Biochemist: The target is a TusA family sulfurtransferase from an Elusimicrobiota bacterium, with this sequence: MPEREKLDLGGVPCPANSARALLKLEMLDDGDELEVLLDDGEPAKNVPAAMSEAGHELVSSSRKGPGWVMVFRKSS

The starting design is an 80-residue minibinder: DDSDTEKISRAMIEFIKQVIQIIKRELKRKGGNPREFIRDVKIKIITLFDNNEEIDYEDVREAVMEVFKEIFEEVFEEND

Where does it sit?

Structural biologist: Its first and third helices cover a mostly helical site, where the target's nonpolar Ala19, Leu22, Leu23 and Met27 lie beside its charged Arg20, Lys24, Glu26 and Glu53. All structures and binding effects here are computed, not measured.

Biochemist: What does K24P do in helix 1?

Structural biologist: It is predicted to be severely damaging. Binder Lys24 rests against target Met27 and hydrogen-bonds to the backbone of target Glu26 and Leu28. With proline, no reliable binding arrangement emerges. Proline cannot donate those bonds and probably distorts the helix.

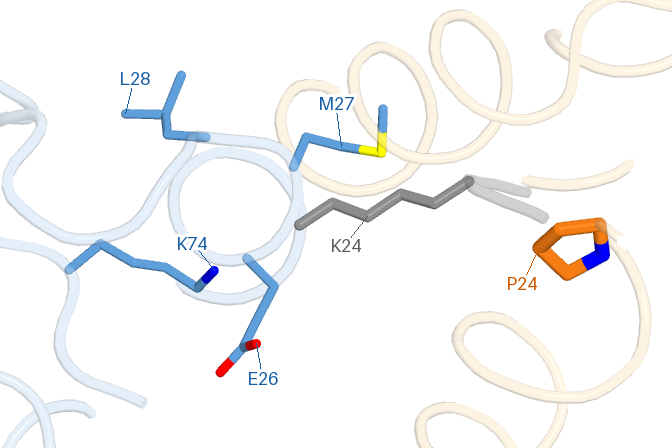
K24P overlaid on the parent's pose, with the old side chain gray, the new one orange, and target Glu26, Met27, Leu28 and Lys74 blue. The close-ups each come from a single predicted structure, whose polar contacts are dashed; only those that persist from model to model count as bonds in the text.

Biochemist: And I20V, a turn earlier?

Structural biologist: That is a predicted gain, so this variant becomes the parent, the design that mutations are made on. The smaller valine gives up target Leu23 but keeps Glu26 and Met27, while binder Glu66 gains a salt bridge to target Arg20. Less bulk may let the helices settle more comfortably.

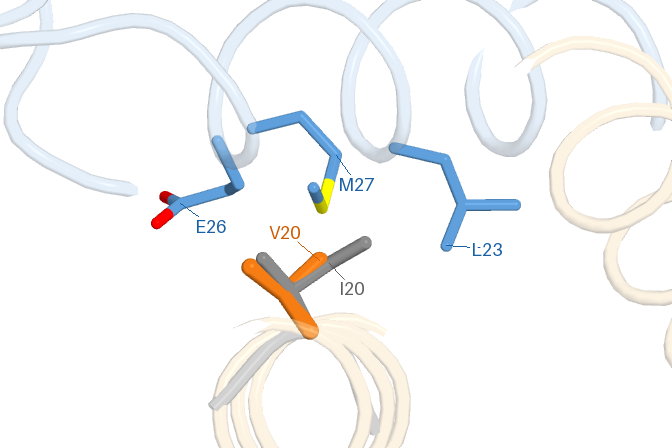
I20V beside target Leu23, Glu26 and Met27.

Biochemist: What about I8N, V20N and K24R together?

Structural biologist: They are predicted to impair binding greatly. In the parent, Ile8 meets target Ser18, Ala19 and Ala50, while Val20 and Lys24 engage target Glu26 and Met27. The variant cannot be placed with confidence. Polar asparagines may suit these largely nonpolar contacts poorly, but no mutation can be singled out.

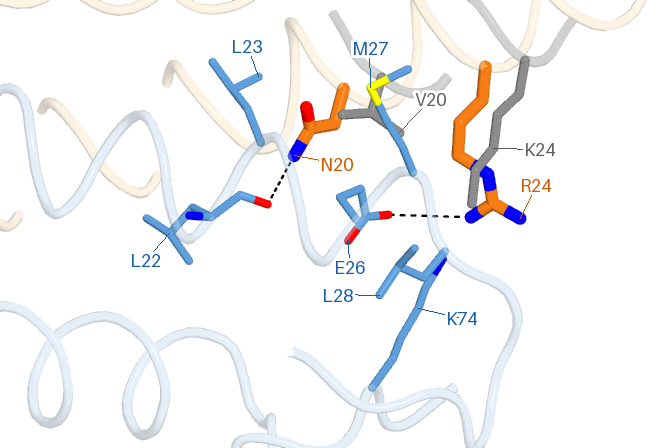
K24R and V20N near target Leu23, Glu26, Met27 and Lys74.

Biochemist: How does R10K fare in helix 1?

Structural biologist: It is predicted to be tolerated, with no clear change, and the parent stays. Binder Arg10 forms a salt bridge with target Glu53, whereas lysine only grazes it, suggesting that this bridge contributes little.

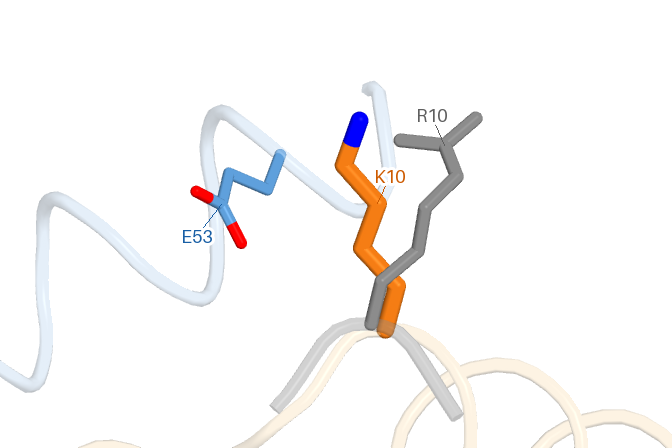
R10K beside target Glu53.

Biochemist: What happens with S9R, I13V and I16V along that helix?

Structural biologist: The combination is predicted to improve binding and becomes the parent. Binder Ser9 has no stable contact, but Arg9 reaches target Ala49, Ala50 and Glu53. Binder Val13 trades target Leu22 for Ala50, keeping Glu53 and Ala54, and binder Val16 releases target Ala19, keeping Leu22 and Leu23.

The binder shifts, so its Ile8 loses its contacts and its Met12 reaches target Pro15. A long side chain beside two smaller ones may fit this surface better, though their separate contributions are unknown.

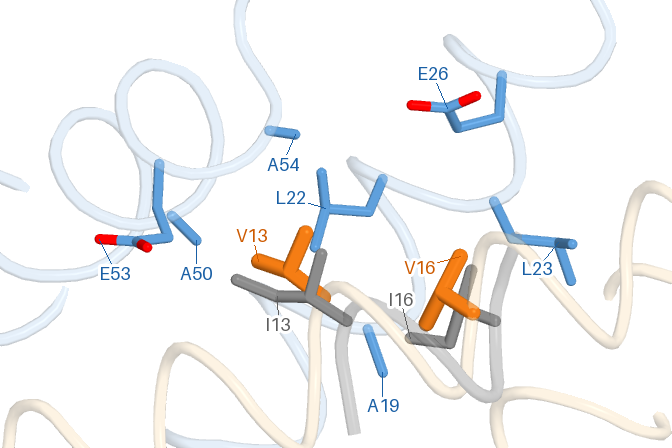
I13V and I16V among target Ala19, Leu22, Leu23, Ala50, Glu53 and Ala54.

Biochemist: And M12R, D59K and V64H?

Structural biologist: This variant is a poorer predicted binder. Replacing binder Met12 keeps target Pro15 but loses Ala19. On helix 3, Lys59 and His64 lack their predecessors' contacts with target Ala16 and Leu23, respectively. The binder moves, and its Val67 leaves target Arg20, Leu23 and Lys24. Putting polar groups against nonpolar surface may outweigh the contacts gained elsewhere.

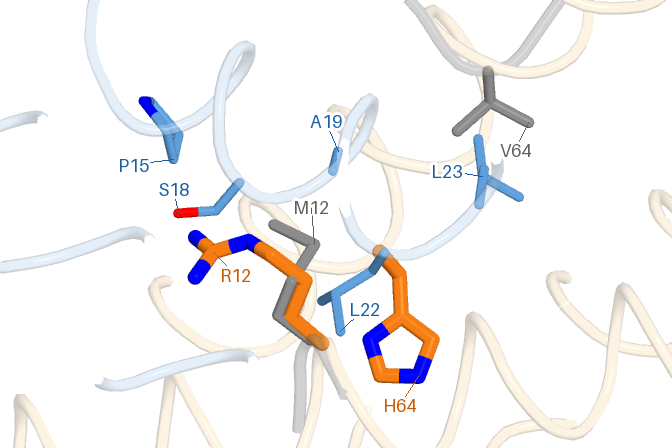
M12R and V64H near target Pro15, Ala19 and Leu23.

Biochemist: What does R10K do in the present parent?

Structural biologist: Here it is predicted to be advantageous, and it is carried forward. Binder Arg10 now only brushes target Glu53, while Lys10 lies against it. Binder Val16 also gains target Glu26, and binder Glu66 regains its bridge to target Arg20. The same mutation can thus fare differently, perhaps because its neighbours and the binder's position have changed.

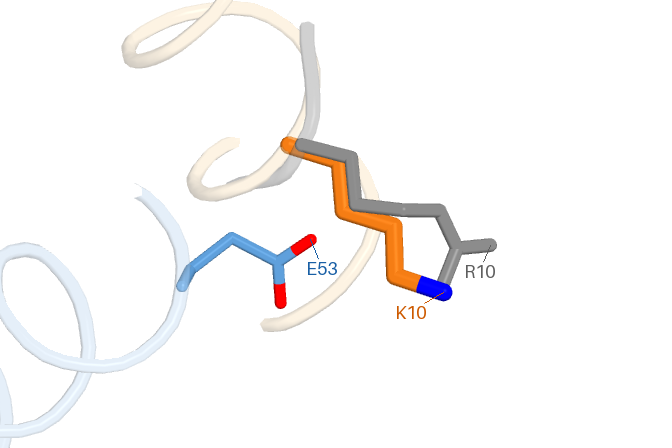
R10K with target Glu53.

Biochemist: What about R9M next door?

Structural biologist: It is predicted to diminish binding. Methionine covers target Ala49, Ala50 and Glu53 as arginine does, though binder Val16 loses target Glu26. Positive charge near the target's acidic Glu53 may matter alongside length.

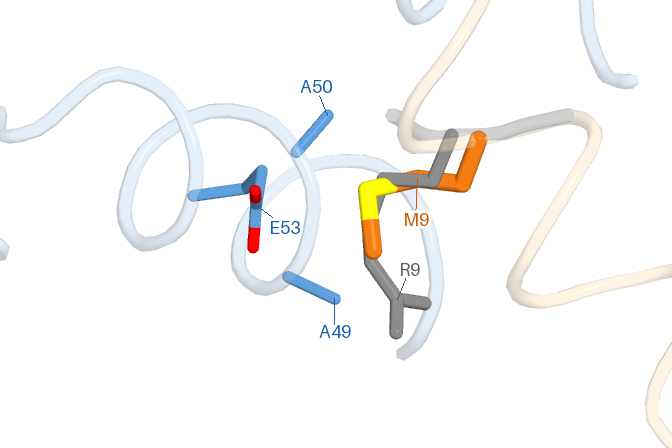
R9M beside target Ala49, Ala50 and Glu53.

Biochemist: And K17R, further along helix 1?

Structural biologist: That brings a large predicted loss. Like lysine, arginine forms a salt bridge with target Glu26, touches target Ala54 and hydrogen-bonds to its backbone. However, both it and binder Val16 lose their packing against target Glu26. The broader arginine tip may fit less well despite carrying the same charge.

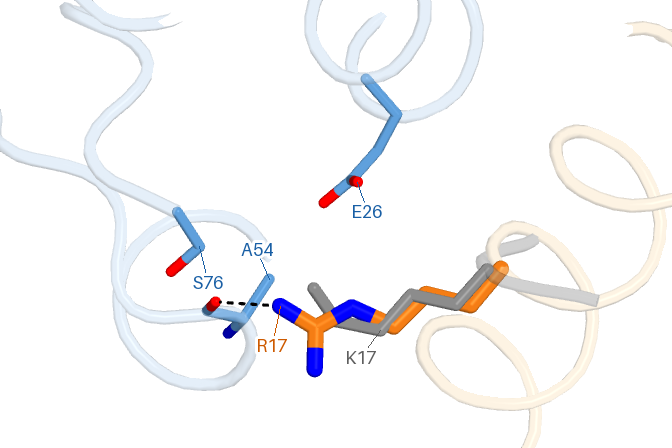
K17R near target Glu26, Ala54 and Ser76.

Biochemist: How does I71F fare in helix 3?

Structural biologist: It makes a much poorer predicted binder. Either side chain touches target Met27, but binder Met12, Val16 and Val19 lose target Pro15, Glu26 and Leu23, respectively, as other contacts form. The bulky ring may disturb the fit of helix 1 from a distance.

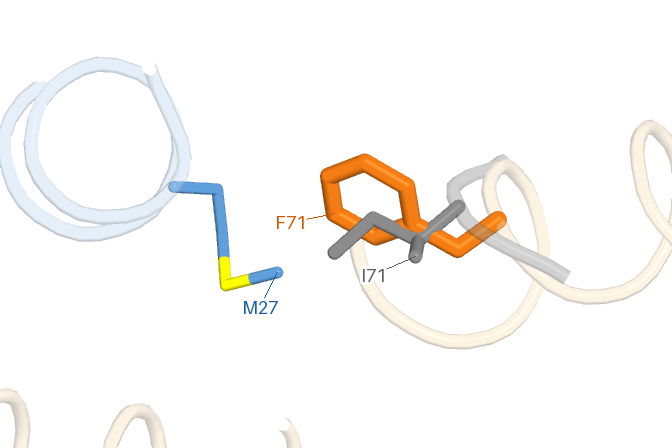
I71F beside target Met27.

Biochemist: And A63V on the same helix?

Structural biologist: It is predicted to impair binding sharply. Alanine sits against target Arg20, whereas valine meets target Ala16 and Ala19. Helix 1 loses the same contacts as with I71F, although binder Glu70 gains a bridge to target Arg20. This spot probably suits a very small side chain.

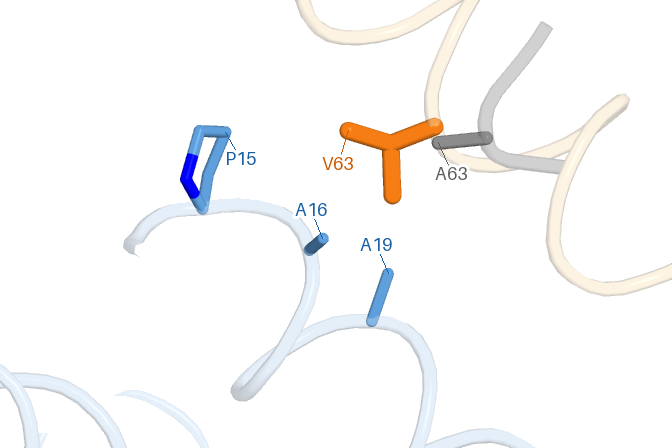
A63V near target Pro15, Ala16 and Ala19, with the parent overlaid on the variant's pose.

Biochemist: What does E58K do?

Structural biologist: This charge reversal in helix 3 is predicted to be highly damaging. Neither residue steadily touches the target, yet neighbouring binder Asp59 loses target Ala16, and binder Val16 and Val19 lose target Glu26 and Leu23. The effect looks indirect, and its cause is unclear.

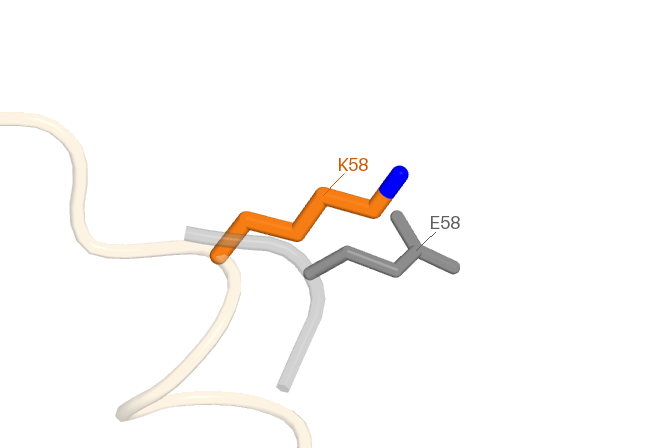
E58K, with no target residue near enough to show.

Biochemist: And N52D, in a binder loop?

Structural biologist: The predicted loss is large. Neither asparagine nor aspartate holds a target contact, but helix 1 contacts rearrange, and binder Lys17 loses its salt bridge to target Glu26. How the added charge would cause this is not evident.

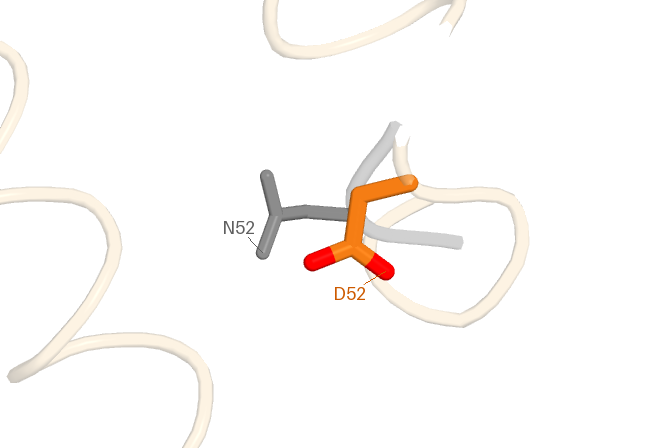
N52D, with the parent overlaid on the variant's pose and no target residue nearby.

Biochemist: What about N51E, A63V and I71F together?

Structural biologist: They are predicted to diminish binding greatly. Binder position 51, in helix 2, stays off the target. Binder Val63 keeps target Arg20 and adds Ala16, and binder Phe71 keeps target Met27. Helix 1 again loses contacts with target Pro15, Leu23 and Glu26, as with either helix 3 mutation alone.

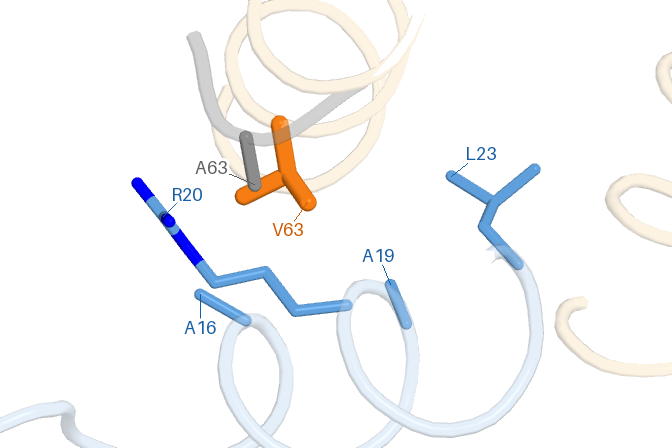
A63V among target Ala16, Ala19, Arg20 and Leu23.

Biochemist: How does K17Y fare?

Structural biologist: It is a far poorer predicted binder. Tyrosine only skims target Glu26, giving up lysine's salt bridge there and its hydrogen bond to the backbone of target Ala54. Taken with K17R, this suggests that both lysine's charge and its slender shape matter.

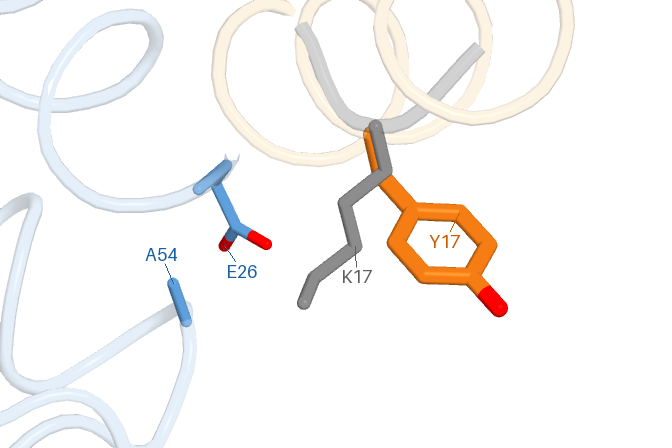
K17Y beside target Glu26 and Ala54.

Biochemist: And K17R with A63V and I71F?

Structural biologist: That set is predicted to be strongly damaging. Binder Arg17 keeps lysine's polar bonds, but the binder shifts: its Val63 meets target Pro15 and Ala16 instead of Arg20, and its Phe71 adds target Leu23. Binder Arg9, Met12 and Val16 lose target Glu53, Pro15 and Glu26, respectively, and the new contacts apparently do not compensate.

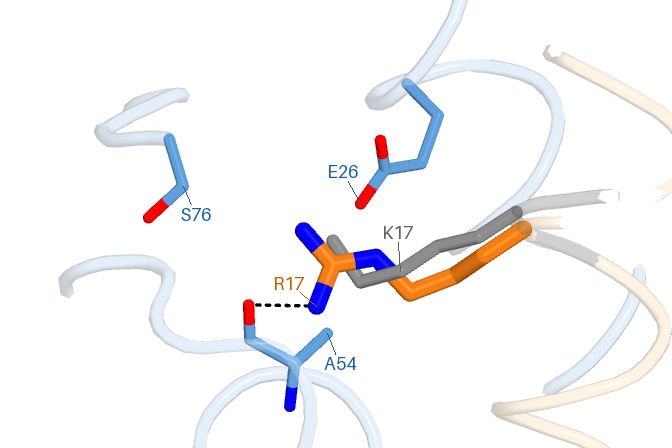
K17R in the combined variant, near target Glu26, Ala54 and Ser76.

Biochemist: What happens with D40I, E62A and I71F?

Structural biologist: They give a large predicted loss. Binder positions 40 and 62, in helices 2 and 3, have no lasting target contact before or after. Binder Phe71 now loses target Met27, and binder Asp59 loses target Ala16. I71F alone is already predicted to be damaging, so the role of the removed acids is uncertain.

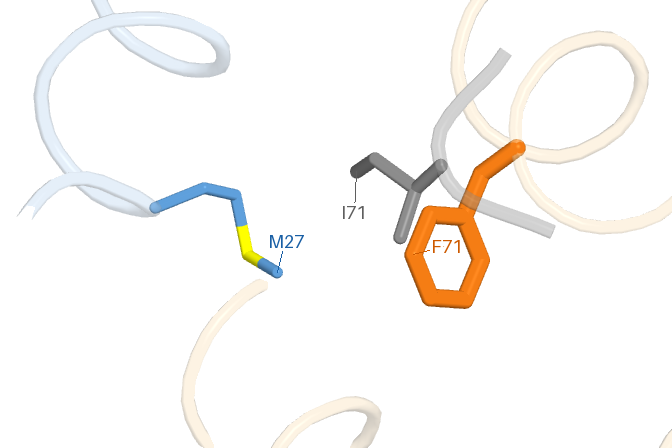
I71F in the combined variant, with target Met27.

Biochemist: And K17R, I71F and F76I?

Structural biologist: They are predicted to impair binding severely. Binder Arg17 keeps the polar bonds to target Glu26 and Ala54, binder Phe71 touches target Met27, and position 76 in helix 3 remains out of contact. Helix 1 loses packing against target Pro15, Leu23 and Glu26, as with I71F alone, so this says little about F76I.

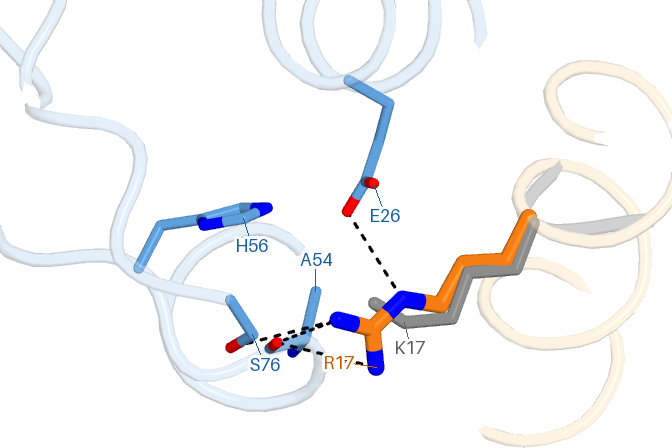
K17R near target Glu26, Ala54, His56 and Ser76.

Biochemist: Which design comes out best overall?

Structural biologist: The one carrying S9R, R10K, I13V, I16V and I20V, a far better predicted binder than the start, with a confidently modelled interface: DDSDTEKIRKAMVEFVKQVVQIIKRELKRKGGNPREFIRDVKIKIITLFDNNEEIDYEDVREAVMEVFKEIFEEVFEEND

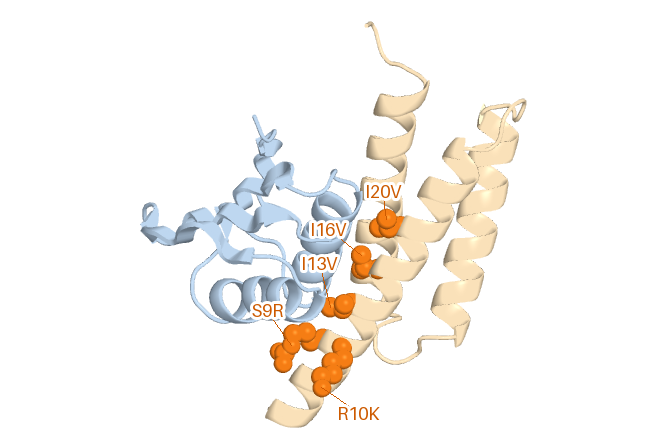
The final complex, with the target pale blue, the binder pale orange and side chains that differ from the start as orange spheres.

Biochemist: So what does this target want from a binder?

Structural biologist: The predictions favor compact nonpolar side chains at the centre. On helix 1, valines at 13, 16, 19 and 20 cover the target's Leu22, Leu23, Met27 and Ala54, while binder Met12 meets target Pro15 and Ala19. Helix 3 supplies a small Ala63 against target Arg20, its Val64 and Val67 against target Leu23, and its Ile71 against target Met27.

Around that centre, they favor long, charged side chains: binder Arg9 and Lys10 by target Glu53, binder Lys17 by target Glu26, and binder Lys24 bonding to the target's backbone. Binder Glu66 and Glu70 pair with target Arg20 and Lys24, though no variant tests them.

They disfavor proline at binder position 24, methionine at 9, arginine or tyrosine at 17, and extra bulk at 63 or 71. Polar replacements in the nonpolar face also look unfavorable, though they appear only in combinations. Even off the interface, the predictions favor keeping binder Asn52 and Glu58 over the charge changes tried there.